# Fitting a helical minibinder to a Uma2 family endonuclease

The site on this target, a Uma2 family endonuclease from Actinomycetes, poses a mixed chemical problem. Its strands present leucine, valine and alanine side chains, while acidic residues and exposed backbone groups lie nearby. A binder has to cover the greasy surface without burying polar atoms that have no partner.

The target sequence: MENTRARSVDCVTNSNRSCPKGLAAYEVTSIAMPGDTDDYCTPDLVVLPDSWDTDDEWLADPADVELAVEVISKSEKAHQITGKNGWYGAAGVRTLLVVDPRFGRWALYRDPDAGVYPDPVEGTFGDPLVLPEPLSTAVDTACLPLYG

The starting minibinder, 66 residues long: QSESSEEQQEIRLVIYLQIIENMDPKSQPKNLKKLIKRYGFEKVLKNIEKTGFENLIDILLEIKQQ

Backbone model:
């Protein structure tokens, strides 16, 4: 039963793509704009291959980022939020989760095209949130707190 | 850019714990160790208890015994 692909060995040996790897979550880890290390952003959380643990670099390549998470602060204004989302798209971060505890909302931006995210999947706290590869699971957003 | 109030930190911790809960179980201990390093054992435990992720409590206690 299971995977009947005659090429499962070829997938492992030839592509190295989609092979499971150890992951780690990091705080206070900056992501550089490709081609400009003076232009970087520091998400609240970033998920990277755990080889980052032994990397001497301080700026992550956005191509290595499996998930970036931005938690909107109480005082953030709409233009600041839009600017950060635009930055992540321009940098090529494949998956950005924006969480808004002010209103109990979240938005999942995926797969920027020419530096621009298409419309996100949106929800409120309590709606199922499906993380893409490599996490590939539903997150229970009902447990996320609101600002007091 | 994020606020660093106690409330903001707790919200971030709950979100981070939810991400860890959804990781491959083999990756969970090292990720919890990172949170402990940043926030301290007691704050991480307190927030795991708020979330009800009992499997993470077990892992956290194993880490403490090291």
């Amino acid at each position: 039963m299971e995977n009947t692909r005659a090429r499962s060995v070829d997938c492992v040996t030839n592509s190295n793509r989609s092979c499971p790897k150890g992951l780690a979550a990091y705080e206070v880890t900056s992501i550089a704009m490709p081609g400009d290390t003076d232009d970087y952003c520091t998400p609240d959380l970033v998920v990277l291959p755990d080889s980052w643990d032994t990397d001497d670099e301080w700026l992550a390549d956005p191509a290595d980022v499996e998930l970036a998470v931005e938690v909107i602060s109480k005082s953030e204004k709409a233009h600041q939020i839009t600017g950060k989302n635009g930055w992540y798209g321009a940098a090529g971060v494949r998956t950005l989760l924006v969480v808004d505890p002010r209103f109990g909302r979240w938005a999942l931006y995926r797969d920027p095209d020419a530096g621009v995210y298409p419309d996100p999947v949106e929800g409120t706290f309590g709606d199922p949130l499906v993380l893409p590869e490599p996490l590939s699971t539903a997150v229970d957003t009902a447990c996320l707190p609101l600002y007091g | 850019q994020s606020e660093s109030s106690e409330e903001q930190q707790e919200i971030r911790l709950v979100i981070y714990l939810q991400i860890i809960e959804n990781m491959d179980p083999k990756s969970q201990p090292k990720n919890l160790k990172k949170l402990i390093k940043r926030y301290g054992f007691e704050k991480v435990l307190k927030n795991i208890e708020k979330t009800g992720f009992e499997n993470l409590i077990d892992i956290l206690l194993e880490i403490k015994q090291q």

Every structure and binding outcome here was computed, and none was measured in an experiment. In each round, a script made substitutions in the best design so far, called the parent sequence.

## Round 1: Ser27His and Tyr39Asn

In the binder's second helix, Ser27 grazed target Gly22 and Leu23, while Tyr39 hydrogen bonded to target Glu27. The double variant showed essentially unchanged predicted binding and was not kept.

His27 lay against target Ala24 and hydrogen bonded to target Asp50, whereas Asn39 made no lasting contact. A gain at one position may have offset a loss at the other.

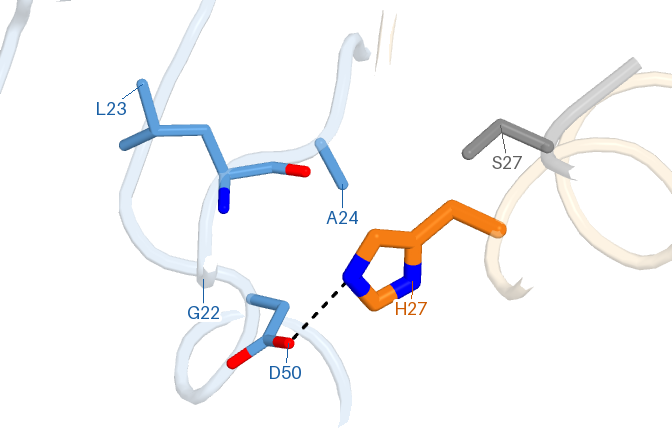
Ser27His beside target Gly22, Leu23, Ala24 and Asp50, with the old side chain gray, the new one orange and target residues blue. Each close-up shows one of several predicted models, with close polar atoms joined by dashes; only those that persist from model to model count as bonds in the text.

## Round 2: Ser2Leu and Glu3Lys

Binder Ser2 and Glu3 sat in the N-terminal loop, with no stable hold on the target. The substitutions were about neutral for predicted affinity, and the parent sequence stood. Neither new side chain engaged the target, which probably explains the indifference.

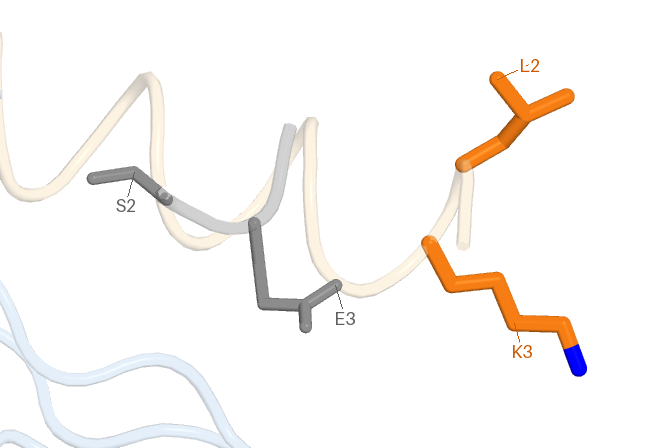
Ser2Leu and Glu3Lys, with the old binder overlaid on the new pose and no target residue near enough to draw.

## Round 3: Glu3Gln

This substitution removed the charge from the binder's unengaged Glu3. What it did to modelled binding was essentially nothing, so it was dropped. Gln3 also stayed free of the target, suggesting that charge here mattered little.

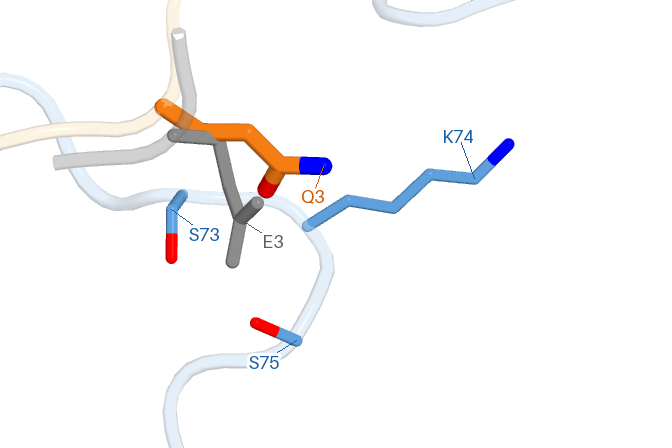
Glu3Gln with target Ser73, Lys74 and Ser75.

## Round 4: Tyr16Leu

Tyr16, in the binder's first helix, rested against target Glu27 and Leu45. The Tyr16Leu variant showed improved predicted binding and became the parent sequence.

Leu16 kept both partners. Binder Ile15 now reached target Leu45 too, and binder Ser27 hydrogen bonded to the backbone of target Leu23. The smaller side chain may have let the helix settle more snugly against the strands.

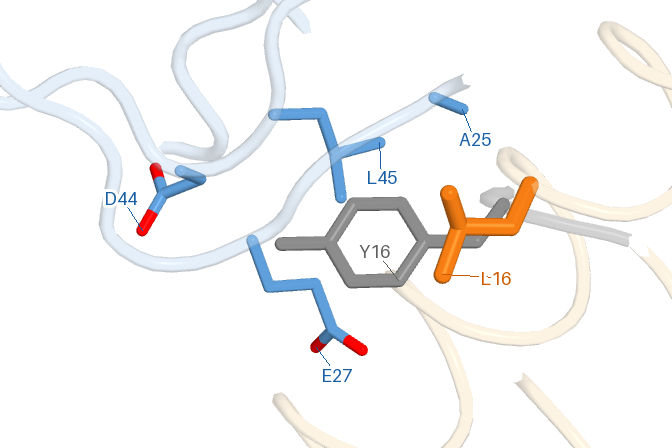
Tyr16Leu among target Ala25, Glu27, Asp44 and Leu45.

## Round 5: Pro25Lys and Ser27Gln

In the binder's second helix, Pro25 had no persistent target partner, while Ser27 held its new bond to target Leu23. The substitutions reduced predicted affinity and were discarded.

Lys25 found no partner, and Gln27 leaned on target Gly22 without the backbone bond. That loss was a plausible cause, though this pair alone could not separate it from the removal of proline.

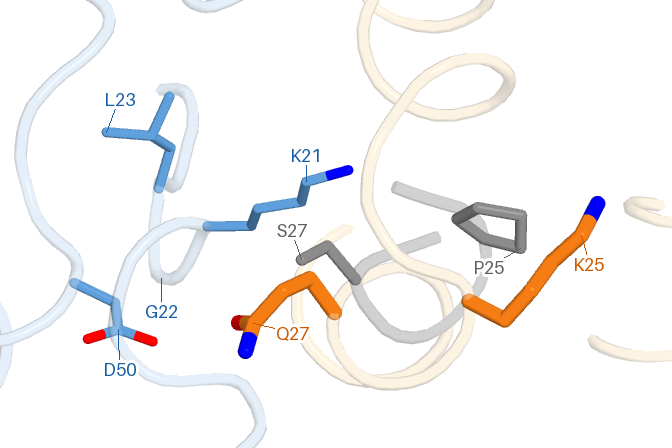
Ser27Gln and Pro25Lys near target Lys21, Gly22, Leu23 and Asp50.

## Round 6: Ile11Phe and Lys26Asn

Binder Ile11, in the first helix, nestled among target Val71, Pro101, Pro145 and Tyr147; binder Lys26 was off the interface. The pair's effect on computed binding was to reduce it, leaving the parent sequence in place.

Asn26 remained unengaged. Phe11 additionally reached target Val99, Phe125 and Leu144, but binder Val14 and Ile15 both lost touch with that leucine. The bulky ring may have won its contacts at its neighbors' expense.

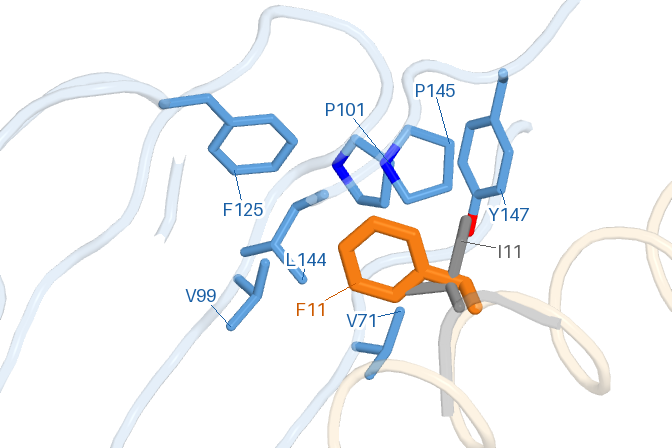
Ile11Phe amid target Val71, Val99, Pro101, Phe125, Leu144, Pro145 and Tyr147.

## Round 7: Val14Tyr and Arg38Trp

Binder Val14 touched the target loop at Cys143, Leu144 and Pro145, and binder Arg38 formed a salt bridge with target Glu27. The variant showed reduced predicted binding and was set aside.

Tyr14 no longer met target Pro145, and Trp38 lay against target Glu27 with no charge to offer it. Either the altered packing or the missing ion pair could have been responsible.

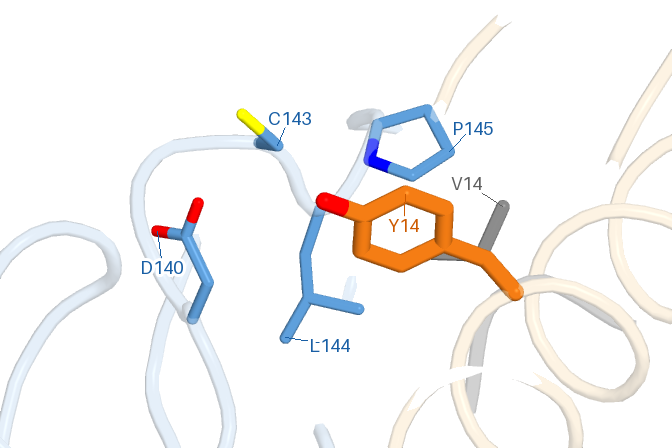
Val14Tyr beside target Asp140, Cys143, Leu144 and Pro145.

## Round 8: Lys26Met and Ser27Arg

Of these neighbors in the binder's second helix, only Ser27 engaged the target, through the backbone of its Leu23. The substitutions lowered modelled affinity and were not retained.

Met26 made no regular contact. Arg27 exchanged the backbone bond for a salt bridge with target Asp50, while binder Ile19 lost target Leu67. The new charge pair apparently did not repay those losses.

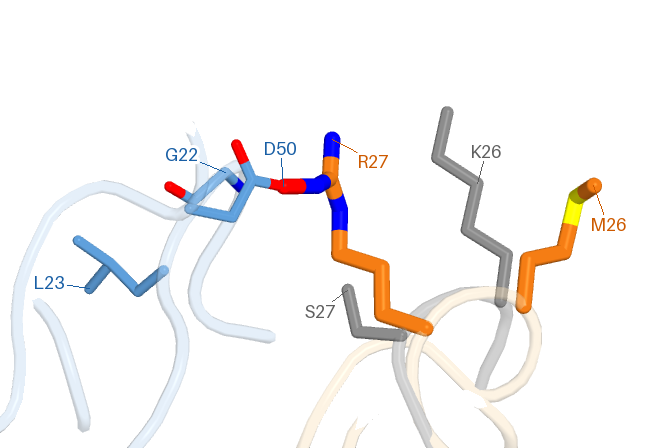
Ser27Arg and Lys26Met near target Gly22, Leu23 and Asp50, with the old binder overlaid on the new pose.

## Round 9: Glu7Asp and Ile15Gly

In the binder's first helix, Glu7 paired with target Lys74 and also met target Tyr147 and Gly148. Binder Ile15 sat among target Leu45, Val69, Val99 and Leu144. What the variant did to predicted binding was reduce it sharply, and it was dropped.

The binder could no longer be placed reliably. Glycine removes a hydrophobic side chain and destabilizes helices, making it the likelier cause, although the shorter acid at position 7 may have contributed.

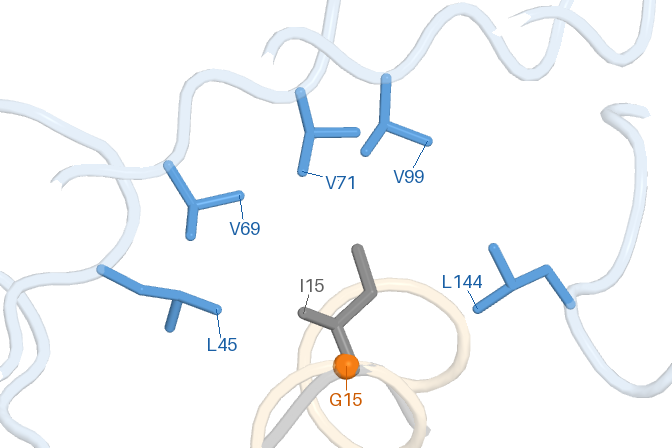
Ile15Gly overlaid on the parent's pose, with target Leu45, Val69, Val71, Val99 and Leu144.

## Round 10: Met23Leu and Lys34Gln

Met23, in the loop after the binder's first helix, lay along target Leu23, Ala24 and Ala25. Binder Lys34 formed a salt bridge with target Asp53. The variant showed greatly reduced predicted binding and was rejected.

The pose shifted, with the new leucine only brushing target Ala25 and Leu135, and Gln34 skimming target Ala25 and Tyr26. Methionine's flexible reach, lysine's charge or both probably helped seat the binder.

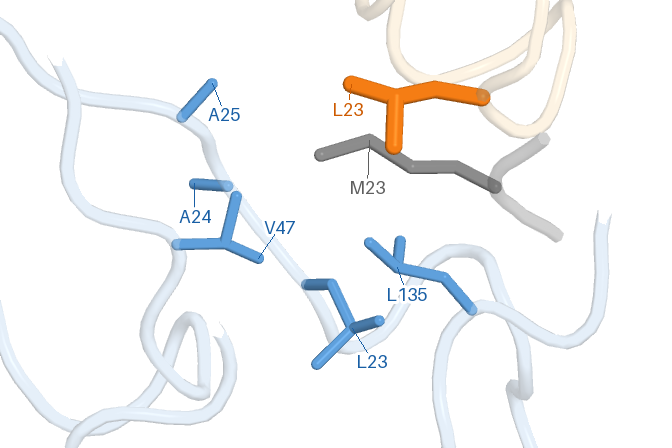
Binder Met23Leu with target Leu23, Ala24, Ala25, Val47 and Leu135.

## Round 11: Ile15Asp and Asn22Thr

Binder Ile15 occupied the hydrophobic patch on the strands, and Asn22, further along the same helix, hydrogen bonded to target Thr137. The substitutions cut predicted affinity severely, so the parent sequence stayed.

No trustworthy pose emerged. Burying aspartate among leucines and valines would be costly, which could explain the result without excluding a role for Thr22.

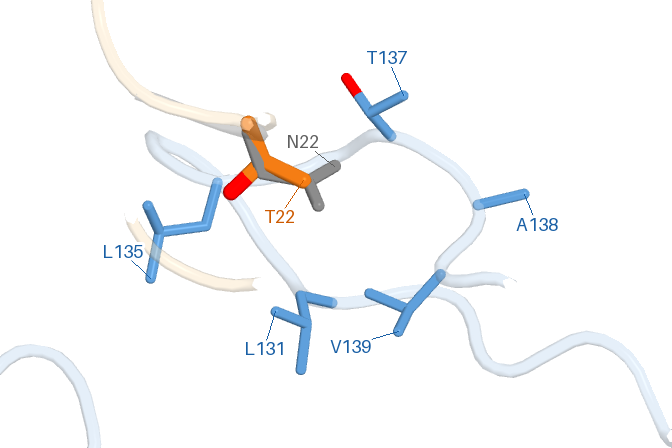
Asn22Thr overlaid on the parent's pose, with target Leu131, Leu135, Thr137, Ala138 and Val139.

## Round 12: Ile19Met and Asn22Ile

Binder Ile19 pressed against target Val47 and Leu67, one helical turn from Asn22 and its bond to target Thr137. The pair's effect on modelled binding was to weaken it, and neither was kept.

Met19 brushed several target residues without settling on any, and Ile22 touched target Thr137 without a hydrogen bond. Binder Asn31 also lost its bonds to the target backbone. Looser packing at position 19 was one possible cause.

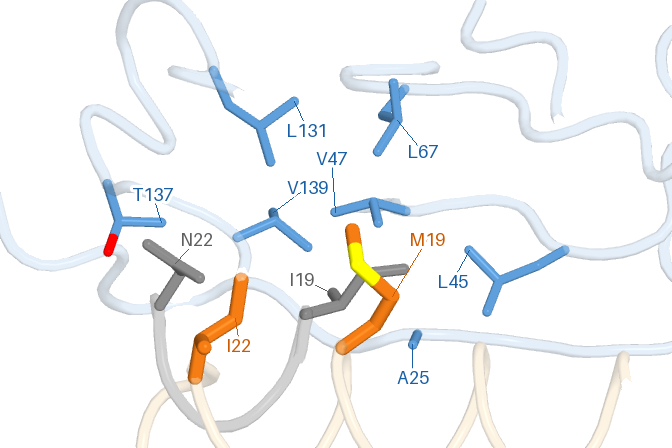
Ile19Met and Asn22Ile with target residues including Val47, Leu67 and Thr137.

## Round 13: Ser27Gln

Binder Ser27, bonded to the backbone of target Leu23, was now changed alone. The Ser27Gln variant showed reduced predicted binding and was not adopted.

Gln27 again traded that bond for contact with target Gly22, so it could account for round 5 without Pro25Lys. In this parent, short serine seemed better placed to reach the backbone. Histidine had been tolerated in round 1, but before that bond existed.

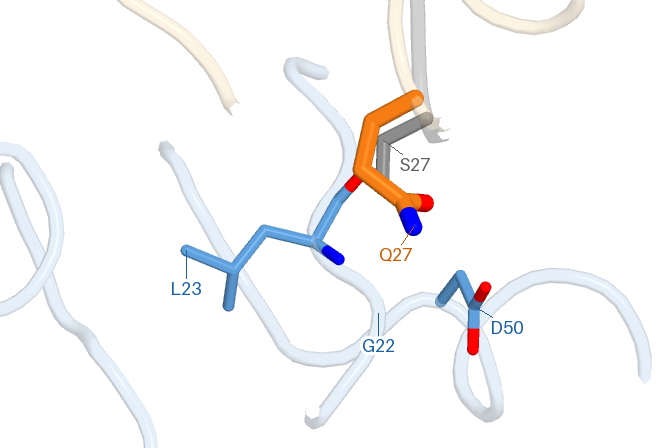
Ser27Gln beside target Gly22, Leu23 and Asp50.

## Round 14: Asp24Phe

Asp24, in the binder loop beside Met23, had no consistent target contact. The Asp24Phe substitution reduced predicted affinity by a large margin and was discarded.

Phe24 spread over target Pro20, Leu23, Ala24 and Ala25, but the pose moved and binder Val14 lost target Cys143 and Leu144. Making room for the ring may have pulled the first helix out of position.

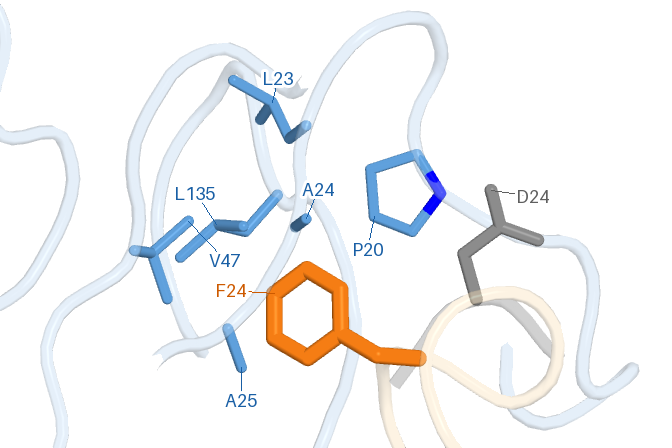
Asp24Phe near target Pro20, Leu23, Ala24 and Ala25, with the old binder overlaid on the new pose.

## Round 15: Asn22His and Lys34Ser

Binder Asn22 bonded to target Thr137, and binder Lys34 paired with target Asp53. What this variant did to computed binding was reduce it, so the parent sequence remained.

His22 preserved the hydrogen bond, but Ser34 lost contact and the pose shifted. As in round 10, suspicion fell on the missing salt bridge, though neither round isolated it.

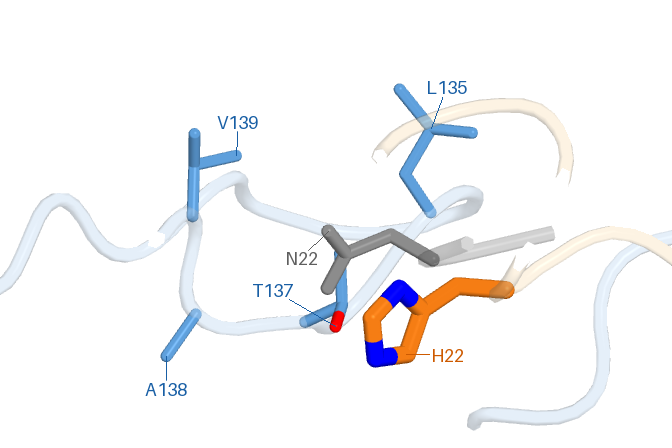
Asn22His beside target Leu135, Thr137, Ala138 and Val139.

## Round 16: Ile19Leu and Asn22Ala

Binder Ile19 still rested on target Val47 and Leu67, and binder Asn22 on target Thr137. The variant showed improved predicted binding, and both substitutions entered the parent sequence.

In a shifted pose, Leu19 met target Ala25 and Leu67, while Ala22 touched target Thr137 with no hydrogen bond. Binder Glu7, Gln8 and Ile11 gained contact with target Pro145, Val71 and Leu144, respectively, although salt bridges from binder Glu7 and Arg12 broke. Leucine and alanine both favor helices, and together they may have seated this one better.

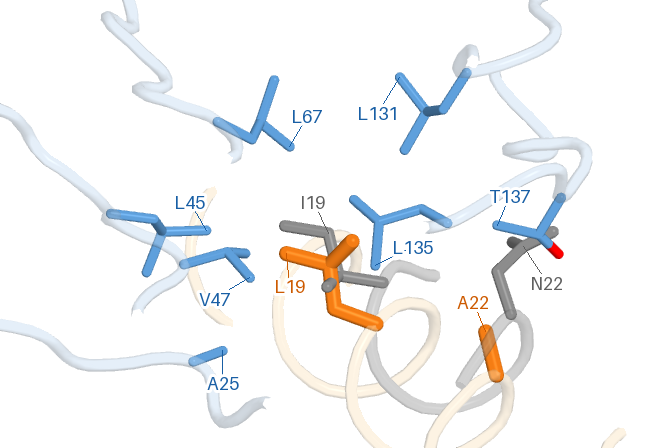
Ile19Leu and Asn22Ala with target residues including Ala25, Val47, Leu67 and Thr137.

## Round 17: Lys30Asp and Asn55Gln

Lys30, in the binder's second helix, formed a salt bridge with target Asp53; Asn55, in its fourth, was off the interface. The substitutions reduced predicted affinity and were dropped.

Neither new residue held onto the target, and the pose moved. Replacing a positive charge with a negative one near an aspartate was the likely problem.

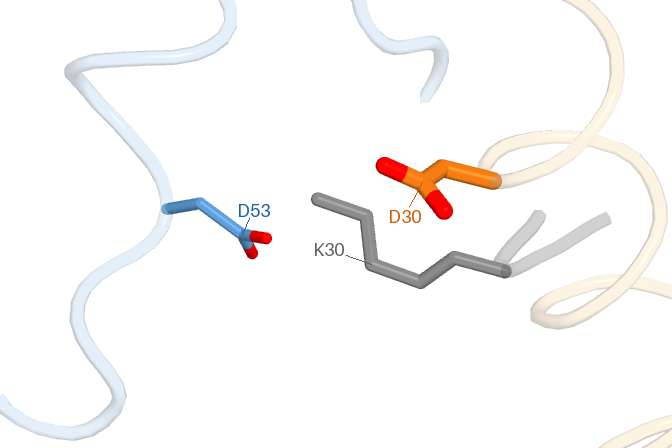
Lys30Asp with target Asp53.

## Round 18: Asn31Gln and Thr51Leu

Asn31, in the binder's second helix, by now had no stable target contact, and Thr51, in its third, grazed target Arg5. The pair's effect on predicted binding was to improve it, and both were carried forward.

Gln31 lay against target Ala24 and hydrogen bonded to the backbone of target Ala25, while Leu51 only brushed target Cys143. Binder Arg12 regained its salt bridge with target Glu27, and binder Met23 reached target Leu135. Glutamine's extra methylene plausibly bridged the gap to the strand, but its contribution was not tested alone.

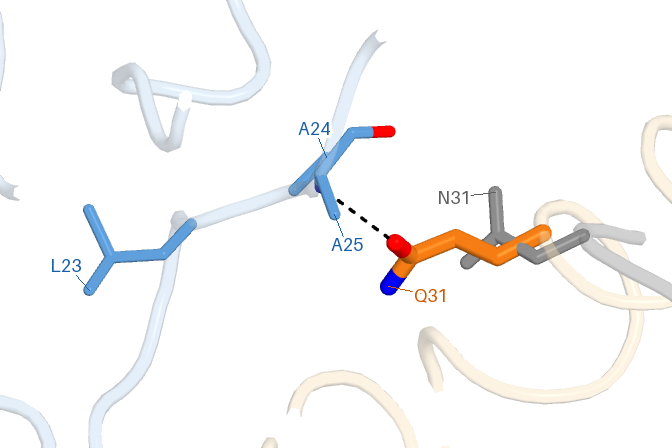
Asn31Gln beside target Leu23, Ala24 and Ala25.

## The resulting design

The best design came from round 18 and carried Tyr16Leu, Ile19Leu, Asn22Ala, Asn31Gln and Thr51Leu. It was predicted to bind far better than the start, with a confidently modelled interface.

Its sequence: QSESSEEQQEIRLVILLQLIEAMDPKSQPKQLKKLIKRYGFEKVLKNIEKLGFENLIDILLEIKQQ

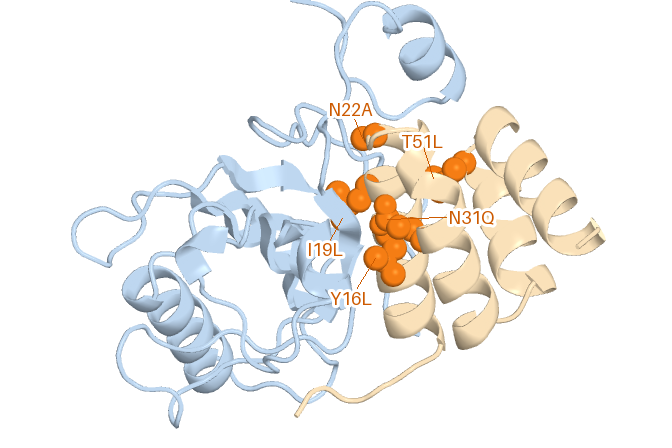
The final complex, with the target pale blue, the binder pale orange and side chains that differ from the start as orange spheres.

## What this target wants from a binder

The predictions favored an aliphatic stripe on the binder's first helix: Ile11, Val14, Ile15, Leu16 and Leu19, covering target Leu45, Leu67, Val71, Pro101 and Leu144. Leucine beat tyrosine at binder position 16, the only gain traced to a single substitution. Alanine sufficed at position 22, and flexible Met23 extended the hydrophobic surface into the loop.

Around that stripe, the favored design set positive charges against the target's acids: binder Arg12 and Arg38 with target Glu27, and binder Lys30 and Lys34 with target Asp53. Polar side chains seemed to need a suitable length, with serine retained at binder position 27 and glutamine reaching the target backbone from position 31.

The predictions disfavored phenylalanine at binder position 24 and glutamine at 27. On the less certain evidence of paired substitutions, they also argued against glycine or aspartate at 15, aromatic rings at 11, 14 or 38, and giving up Met23, Lys30 or Lys34. New contacts tended not to help predicted binding when they came at the cost of the first helix's packing.